The target is the protein ApaG from Pseudomonadota: MTTNLIHVSVKTSYITAQSQPVEQRYVYSYTITIANQGDEPAQLISRHWRITDANEKLQEVRGTGVVGEQPVIAPGKSYTYTSGVILETETGIMEGSYQMRSESGIEFDAPIPAFALVPPHAVH

The starting nanobody, numbered sequentially rather than by an antibody scheme, is: QLQLVESGGGLVQAGGSLRLSCTASGSVFAQGWFRQGPGKEREFVAYIYVGDGAAYYADSVKGRFTISRDNAKNTLYLQMNSLKSEDTAVYYCAALRGINFDDLVWGKGTRVTVSS

Predicted starting complex, target first:
């Protein structure tokens, strides 16, 4: 079944101050906007990330909520948060889903489309 | 449930030194210090990775502060030298349990006051 009732958009940023390339440490922030385009409130319950680095090393992350919250997102409203990730390579890819529960009790996944983590000098 | 217990805060004269400690109750991927001065946002101070001991510092503390870790005691240290009044803040220990910052855990903080 489709999850087109929840729309997820992402903006990323390379965090130079917390990165150290000579130590193979590359820090990115990502800002997620989760828009409820459906007709009932939906609560974000948990997150599932698949993080793939440039060496094709996959790491999966599962956890309750986001940034310590399990927001209820009303129809026509959005929830926005910023978090981050540490890579061992200069670039990588993130993708995943949020586990959602509607007010009527329906549980569903809201997909997070794959997005690239690239530093500003590599985006030419 | 990961717990972080900080100690070592206090009152110190400008130019003086202080050493903060933070003991973690379980495994951590990285551990560090943040601080929040009066009327300011919480800011990064220093961070160290447990695996290889790589350390990172905010520009404002480089050369004055040294972060280190005793892995056997699961304890993080911050040696603060040449303290200035602008270093006055509540210092928070933070621990990262994995590569995703949603897994960041915070201590209760320890207050450092630098007097002239």
């Amino acid at each position: 079944m489709t999850t087109n009732l929840i729309h997820v958009s992402v903006k990323t940023s390379y965090i130079t101050a917390q990165s150290q390339p000579v130590e193979q440490r590359y820090v990115y922030s990502y800002t997620i906007t989760i828009a409820n385009q459906g007709d009932e409130p939906a609560q974000l319950i948990s997150r599932h990330w698949r993080i793939t680095d440039a060496n094709e090393k996959l790491q999966e992350v599962r956890g309750t909520g986001v940034v310590g919250e399990q927001p209820v997102i009303a129809p026509g409203k959005s929830y926005t948060y910023t978090s981050g990730v540490i890579l061992e390579t200069e670039t990588g890819i993130m993708e995943g889903s949020y586990q959602m529960r509607s007010e009527s009790g329906i549980e569903f996944d809201a997909p997070i489309p794959a997005f690239a983590l690239v530093p500003p000098h590599a985006v030419h | 449930q990961l717990q972080l217990v900080e100690s070592g805060g206090g009152l110190v004269q400008a130019g003086g030194s202080l050493r903060l400690s933070c003991t973690a109750s379980g495994s951590v991927f990285a551990q560090g210090w943040f601080r929040q001065g009066p009327g300011k946002e919480r800011e990064f101070v220093a961070y160290i990775y447990v695996g290889d001991g790589a350390a990172y510092y905010a520009d404002s503390v480089k050369g004055r502060f040294t972060i280190s870790r005793d892995n056997a005691k699961n304890t993080l240290y911050l040696q603060m030298n040449s303290l200035k009044s602008e270093d006055t803040a509540v210092y928070y220990c933070a621990a990262l349990r994995g590569i995703n910052f949603d897994d960041l855990v915070w201590g209760k903080g320890t207050r450092v006051t630098v007097s002239s």

All structures and effects described here are predictions from a structural model, plausible but untested by experiment.

## Variant 1: N100Y+D102R

Binder Asn100 hydrogen-bonds to target Tyr30, Arg47 and the Gly84 backbone and touches Val61, while binder Asp102 forms a salt bridge with target Arg47 and hydrogen-bonds to Ser83. Here's the takeaway for N100Y+D102R: predicted binding deteriorates sharply. The model cannot place this variant reliably. Arginine may repel target Arg47, but the mutations cannot be judged separately here. The starting sequence remains the working design.

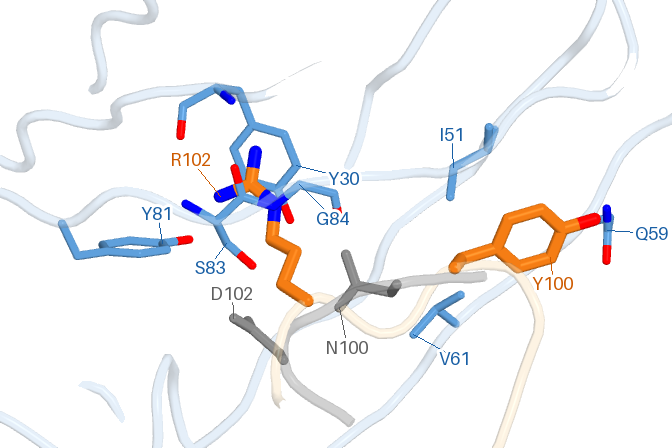
N100Y+D102R is overlaid on the earlier pose, with old side chains gray, new ones orange, and target residues including Tyr30, Val61 and Ser83 blue. Only one of the repeated predictions is pictured each time, with dashes for its possible hydrogen bonds; some don't hold up in repeat predictions, and the text doesn't count them.

## Variant 2: Y49F+I99G

Binder Tyr49 rests against target Arg25 and Ile86. Binder Ile99 contacts target Ile51, Gln59 and Val85 and shares a backbone hydrogen bond with Ile86. Y49F+I99G probably impairs binding. No dependable pose emerges. Glycine may leave a hydrophobic patch uncovered, though the lost tyrosine hydroxyl could also matter.

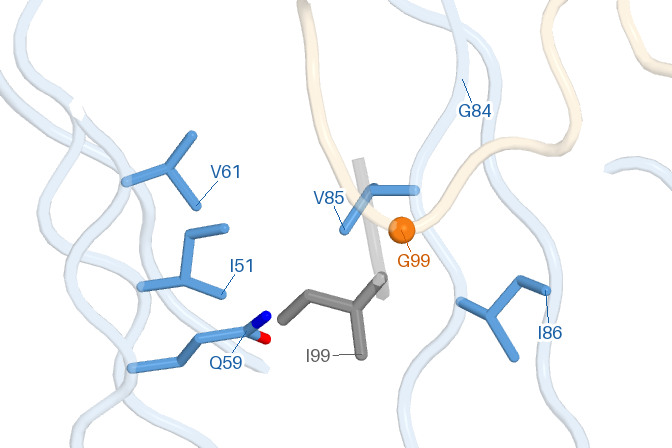
I99G is shown near target Ile51, Gln59 and Val85.

## Variant 3: Y49P+N100T

This pair replaces binder Tyr49, which lies against target Arg25 and Ile86, and binder Asn100, which bonds to target Tyr30, Arg47 and Gly84. Y49P+N100T is probably looser than the working design. Its placement is uncertain. Proline might distort the backbone, or threonine's branched side chain might fit poorly.

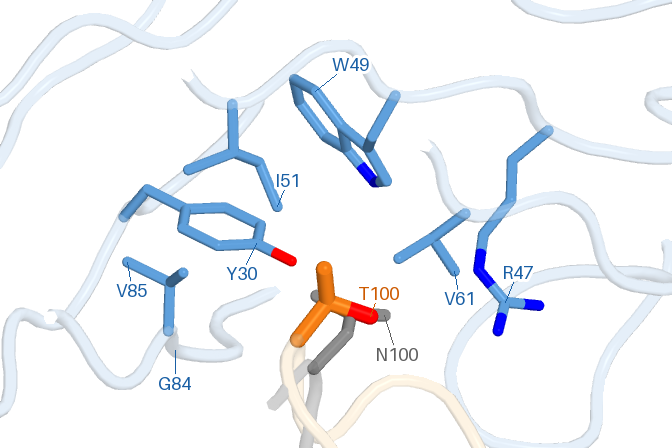
N100T appears among target Tyr30, Arg47, Trp49 and Val61.

## Variant 4: N100Y

Binder Asn100, beside target Tyr30 and Val61, now changes alone. The N100Y form of the binder is expected to grip the target less tightly. There is no reliable structure to inspect, but tyrosine may be too bulky for the site. The loss is milder than in variant 1, suggesting that D102R adds harm there.

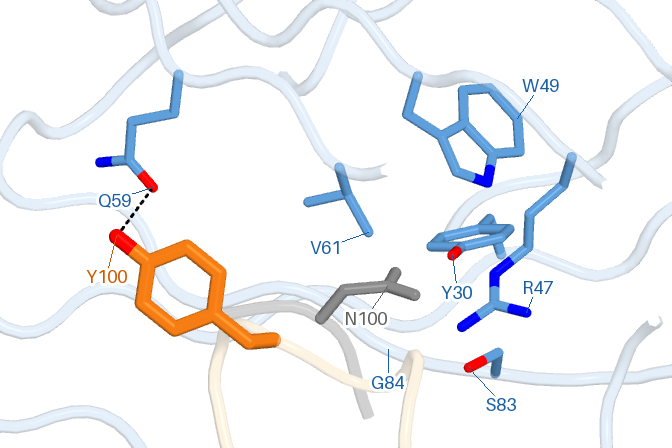
N100Y is drawn with target Tyr30, Trp49 and Val61.

## Variant 5: Y49A

Alanine removes the ring that binder Tyr49 lays against target Arg25 and Ile86. Following Y49A, the binder is predicted to bind more weakly. The model settles on no clear arrangement. A methyl group is probably too short to cover the isoleucine and the arginine's hydrocarbon stem.

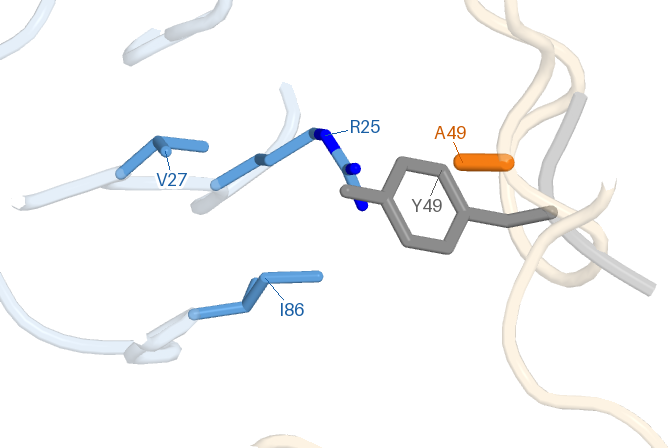
Y49A is shown beside target Arg25, Val27 and Ile86.

## Variant 6: D102T

Binder Asp102, partnered with target Arg47 and Ser83, becomes a neutral threonine. Against the target, D102T is predicted to perform worse than the working design. Its contacts are unresolved. Threonine can hydrogen-bond but cannot form a salt bridge, so the negative charge likely matters.

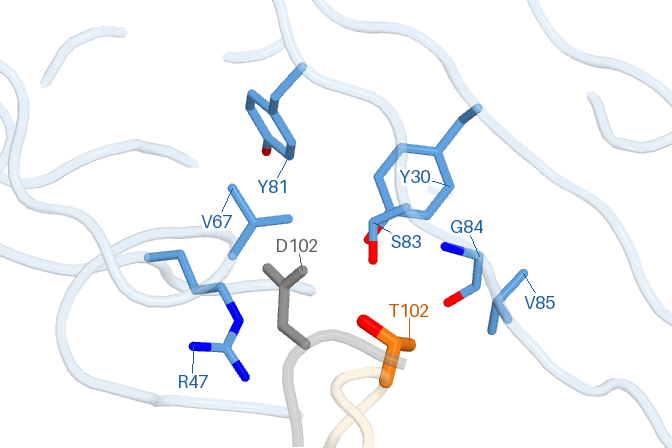
D102T is overlaid on the earlier pose near target Arg47, Val67 and Ser83.

## Variant 7: Y56F

Binder Tyr56, which leans on the target's loop residues Gln20 and Arg25, loses its hydroxyl. The takeaway for Y56F is that predicted binding improves. The ring still touches target Gln20 but leaves Arg25, so the contacts do not explain the gain. Y56F enters the working design.

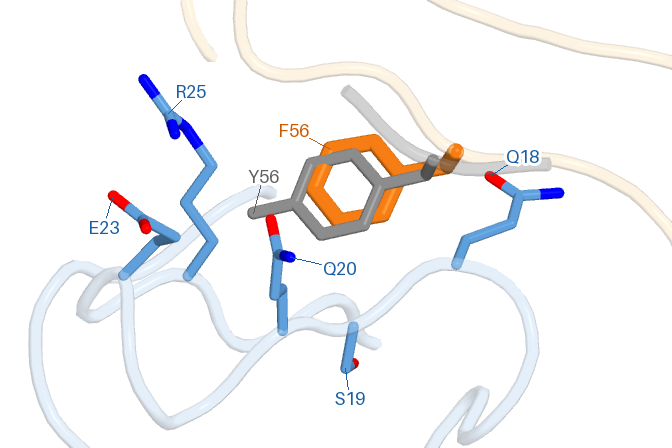
Y56F appears with target Gln18, Gln20 and Arg25.

## Variant 8: F56H+N100E

Binder Phe56 touches target Gln20, and binder Asn100 bonds to target Tyr30, Arg47 and Gly84. F56H+N100E probably impairs binding severely. The model finds no trustworthy pose. Burying a charge near target Val61 could be costly, although the more polar ring at binder position 56 may contribute.

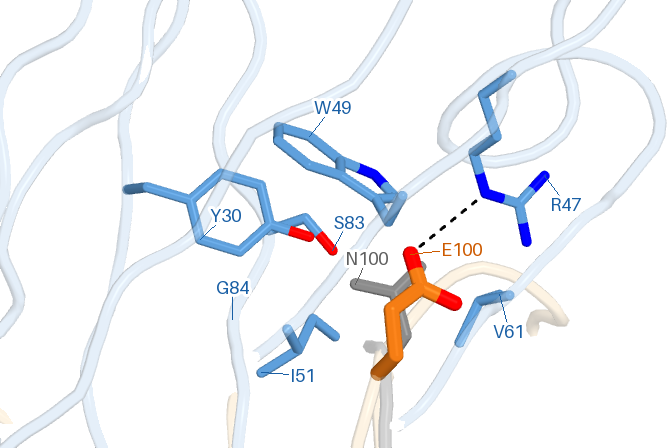
N100E is shown among target Tyr30, Trp49, Ile51 and Val61.

## Variant 9: F29L+N100L

Binder Phe29 only grazes target Ile86, whereas binder Asn100 makes mostly polar contacts, with target Tyr30, Arg47 and Gly84. F29L+N100L is probably much tighter than the working design, and both mutations are carried forward.

Binder Leu29 makes no lasting target contact, but Leu100 nestles among target Trp49, Ile51, Val61 and Val85. These strand residues form a hydrophobic pocket, and filling it plausibly outweighs the lost hydrogen bonds, though this pair alone cannot assign credit. Elsewhere, binder Tyr49 gains a hydrogen bond to target Gln18, and binder Phe56 leaves target Gln20.

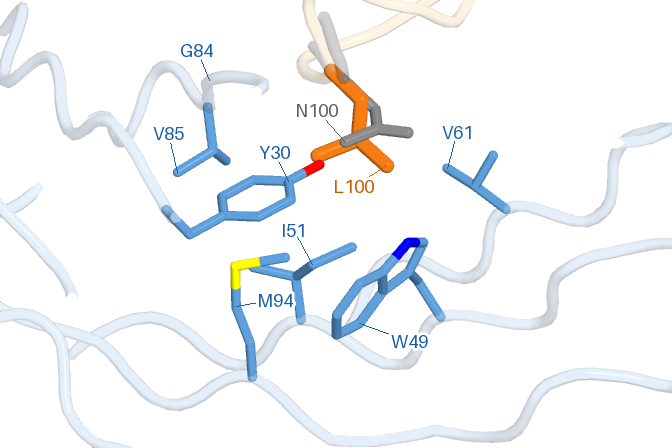
N100L is drawn with target Trp49, Ile51, Val61 and Val85.

## Variant 10: Y49F+I99P

Binder Tyr49 now bonds to target Gln18 while touching Arg25 and Ile86, and binder Ile99 meets target Ile51, Gln59 and Val85. The Y49F+I99P form is predicted to grip the target more tightly, and it becomes the working design.

Binder Phe49 loses the hydrogen bond but keeps its packing. Binder Pro99 trades target Val85 for Val61 and retains the backbone bond to Ile86. Binder Tyr47, Leu96 and Leu100 gain packing against target Gln18, Ile86 and Tyr30, respectively. Proline may hold the loop in its bound shape, but neither mutation is isolated.

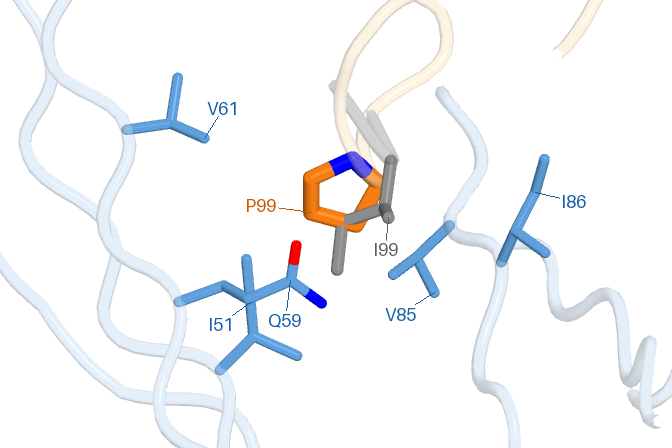
I99P appears beside target Ile51, Gln59, Val61 and Ile86.

## Variant 11: P99G+D102E

Binder Pro99 sits against target Ile51, Gln59 and Val61, while binder Asp102 pairs with target Arg47 and touches Val67 and Ser83. Following P99G+D102E, the binder is expected to bind more weakly. Glycine keeps only the backbone bond to target Ile86. Glutamate preserves the salt bridge and adds hydrogen bonds to target Tyr30, Trp49 and Tyr81. Richer contacts at one position evidently do not guarantee a better design.

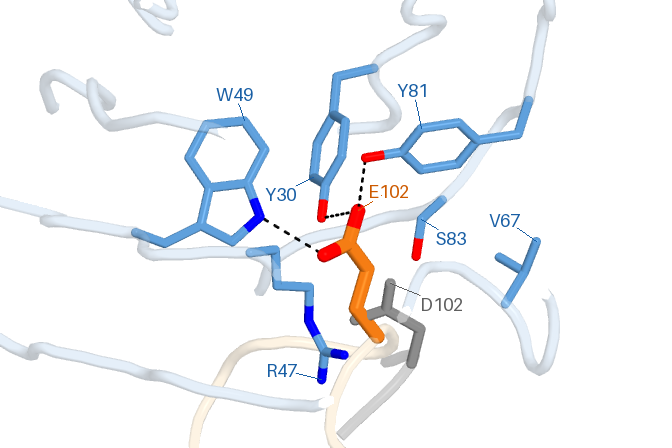
D102E is shown with target Tyr30, Arg47, Trp49 and Tyr81.

## Variant 12: Y47N+P99Y

Binder Tyr47 touches and hydrogen-bonds to Gln18 in a target helix, and binder Pro99 covers target Ile51, Gln59 and Val61. Y47N+P99Y is predicted to perform far worse than the working design. Binder Asn47 has no stable target contact, while Tyr99 reaches target Ile51, Gln59 and Ile86 but not Val61. The lost helix contact, a less rigid loop, or both could be responsible.

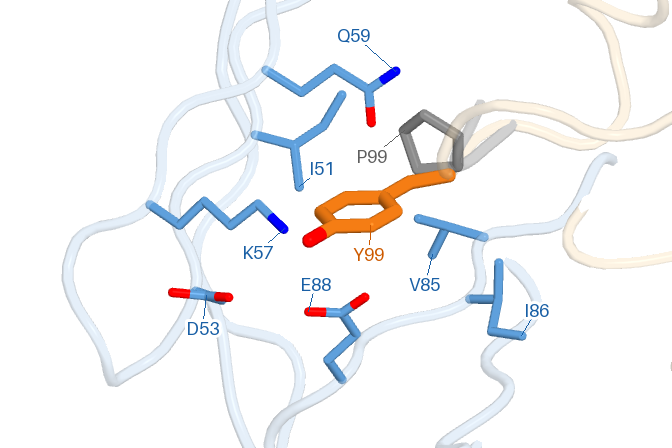
P99Y is drawn near target Ile51, Gln59 and Ile86.

## Variant 13: P99T+F101N

Binder Pro99 and Phe101 form backbone hydrogen bonds with target Ile86 and Gly84, respectively, and the phenyl ring lies over target Val27, Gly84 and Ile86. The takeaway for P99T+F101N is that modelled binding deteriorates greatly. The binder shifts, leaving its Thr99 just brushing target Gly84 and its Asn101 skimming target Arg47 and Val61. Together, these small polar residues probably fail to anchor the loop along the target strand.

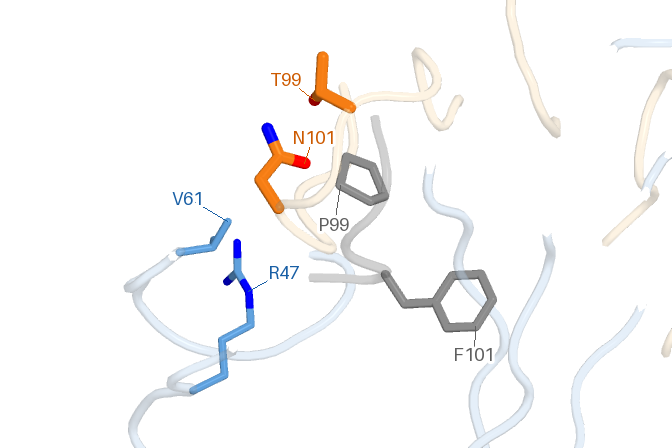
P99T+F101N is shown near target Arg47 and Val61, with the old binder overlaid on the new pose.

## Variant 14: L96F

Binder Leu96, in contact with target Ile86, becomes a larger aromatic residue. L96F probably impairs binding. The new ring still meets target Ile86, but binder Phe101 loses target Val27, suggesting that extra bulk disturbs neighbouring packing.

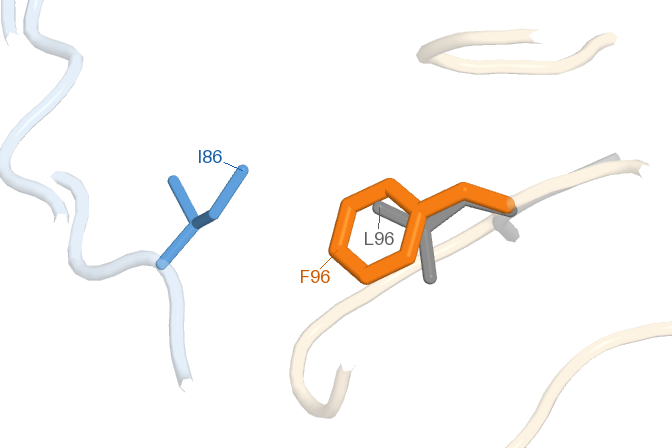
L96F appears beside target Ile86.

## Variant 15: P99G

Binder Pro99 gives up the ring that touches target Ile51, Gln59 and Val61. P99G is probably looser than the working design. Glycine's backbone hydrogen-bonds to target Gln59 and Ile86, but the side-chain packing disappears. That loss and added flexibility are likely causes, and they could also account for variant 11, leaving the effect of D102E unsettled.

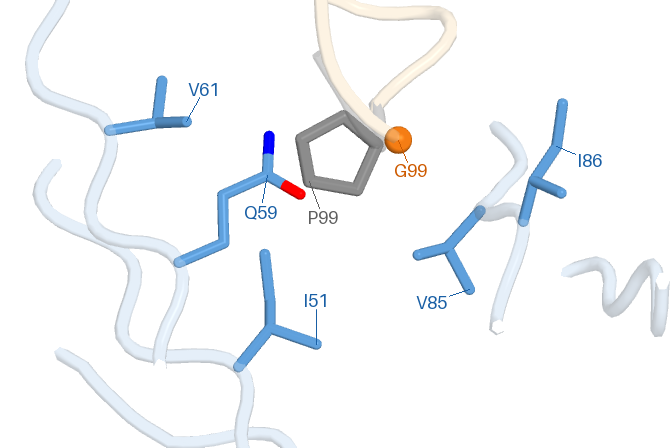
P99G is shown with target Ile51, Gln59 and Val61.

## Variant 16: F49E

Binder Phe49, lying against target Arg25 and Ile86, becomes acidic. The F49E form is expected to grip the target far less tightly. No convincing pose results. Although glutamate could in principle pair with the arginine, this site appears to need nonpolar cover.

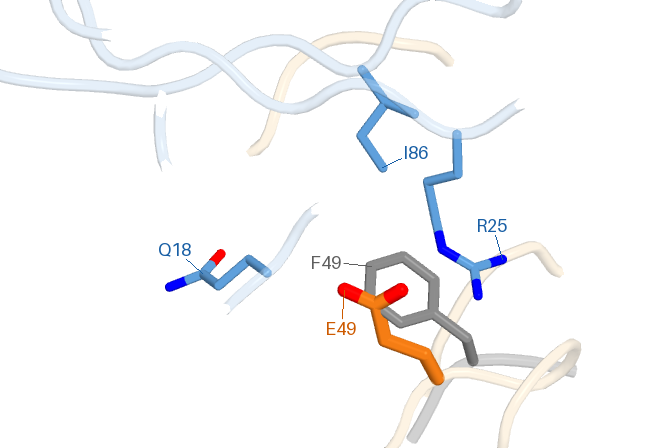
F49E is drawn with target Gln18, Arg25 and Ile86.

## Variant 17: F49D+P99Q

Binder Phe49 contacts target Arg25 and Ile86, and binder Pro99 contacts target Ile51, Gln59 and Val61. Following F49D+P99Q, the binder is predicted to bind much more weakly. Its position is again uncertain. The result fits the poor showing of an acid at binder position 49, though losing the proline may add to it.

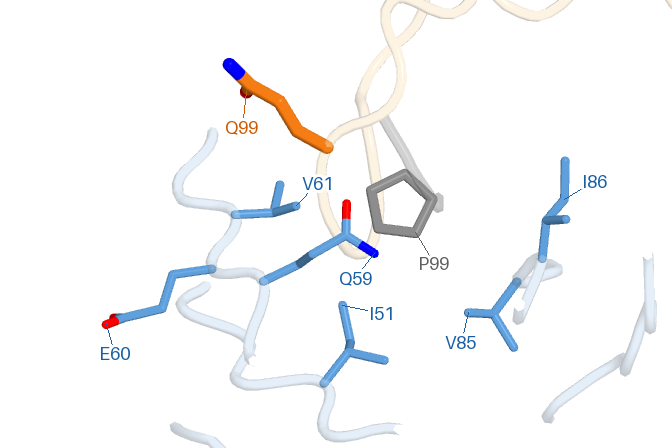
P99Q is overlaid on the earlier pose near target Ile51, Gln59 and Val61.

## Variant 18: L96V+F101Y

Binder Leu96 and Phe101 both touch target Ile86, with the ring also covering target Val27 and Gly84. L96V+F101Y is computed to perform worse than the working design. Binder Tyr101 keeps the ring's contacts and adds a hydrogen bond to target Gln18. However, binder Val96 scarcely reaches target Ile86, and binder Phe49 loses it. Thinner packing there may explain the decline, with either mutation potentially at fault.

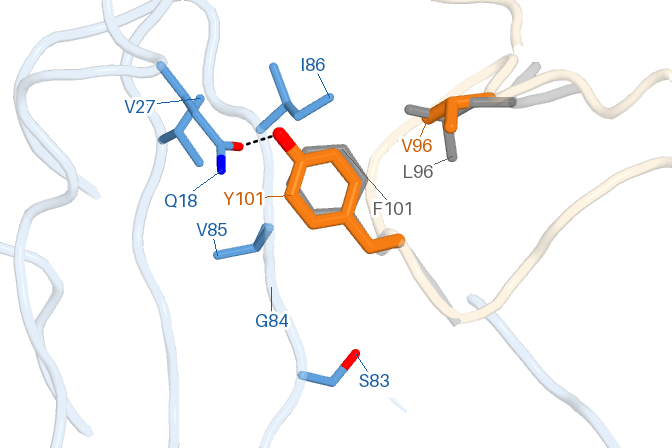
L96V+F101Y appears with target Gln18, Val27, Gly84 and Ile86.

## Variant 19: L100N

Binder Leu100, surrounded by target Tyr30, Trp49, Ile51, Val61 and Val85, returns to asparagine. Here's the takeaway for L100N: predicted binding deteriorates. Asparagine hydrogen-bonds to target Tyr30 and the Gly84 backbone but packs only against Val61. This single change supports the inference that the pocket prefers a hydrophobic occupant.

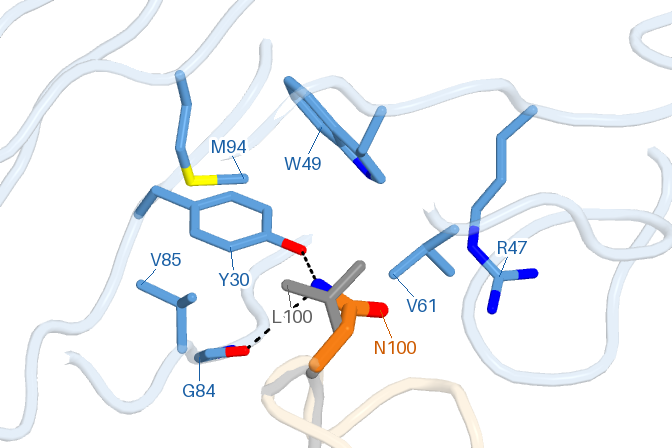
L100N is shown among target Tyr30, Trp49, Val61 and Gly84.

## What the target wants

The best design overall is variant 10, which carries F29L+Y49F+Y56F+I99P+N100L and is predicted to bind far better than the start, in a confidently modelled complex.

Its sequence is: QLQLVESGGGLVQAGGSLRLSCTASGSVLAQGWFRQGPGKEREFVAYIFVGDGAAFYADSVKGRFTISRDNAKNTLYLQMNSLKSEDTAVYYCAALRGPLFDDLVWGKGTRVTVSS

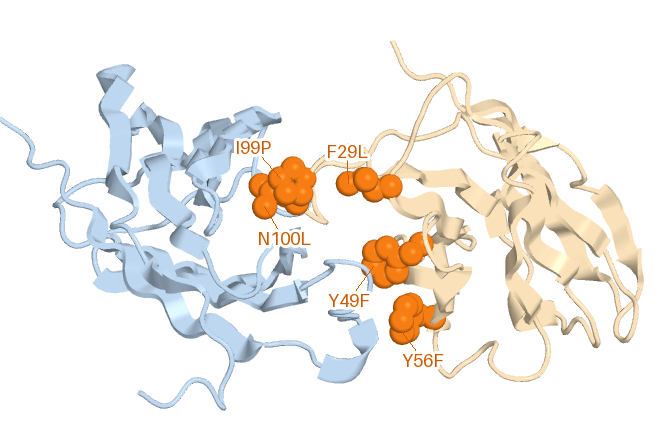
The final complex shows the target in pale blue and the binder in pale orange, with side chains that differ from the start as orange spheres.

The predictions favor a binder loop that bonds backbone to backbone with target Gly84 and Ile86 while covering the adjacent hydrophobic surface. In the binder, that means a compact, rigid proline at 99, leucine at 100 to fill the pocket, and a phenyl ring at 101. Next come the binder's acidic Asp102 and Asp103, which form salt bridges with target Arg47.

Around this core, the model favors nonpolar cover for target Ile86 from binder Phe49 and Leu96. Aromatic residues suit the target helix, where binder Tyr47 meets target Gln18 and binder Phe56 meets target Ala17 and Gln18.

The predictions argue against alanine or an acid at binder position 49, phenylalanine at 96, glycine at 99, a polar or oversized residue at 100, and removing the negative charge at 102. On ApaG's hydrophobic patches, a snug nonpolar fit is expected to count for more than an added hydrogen bond.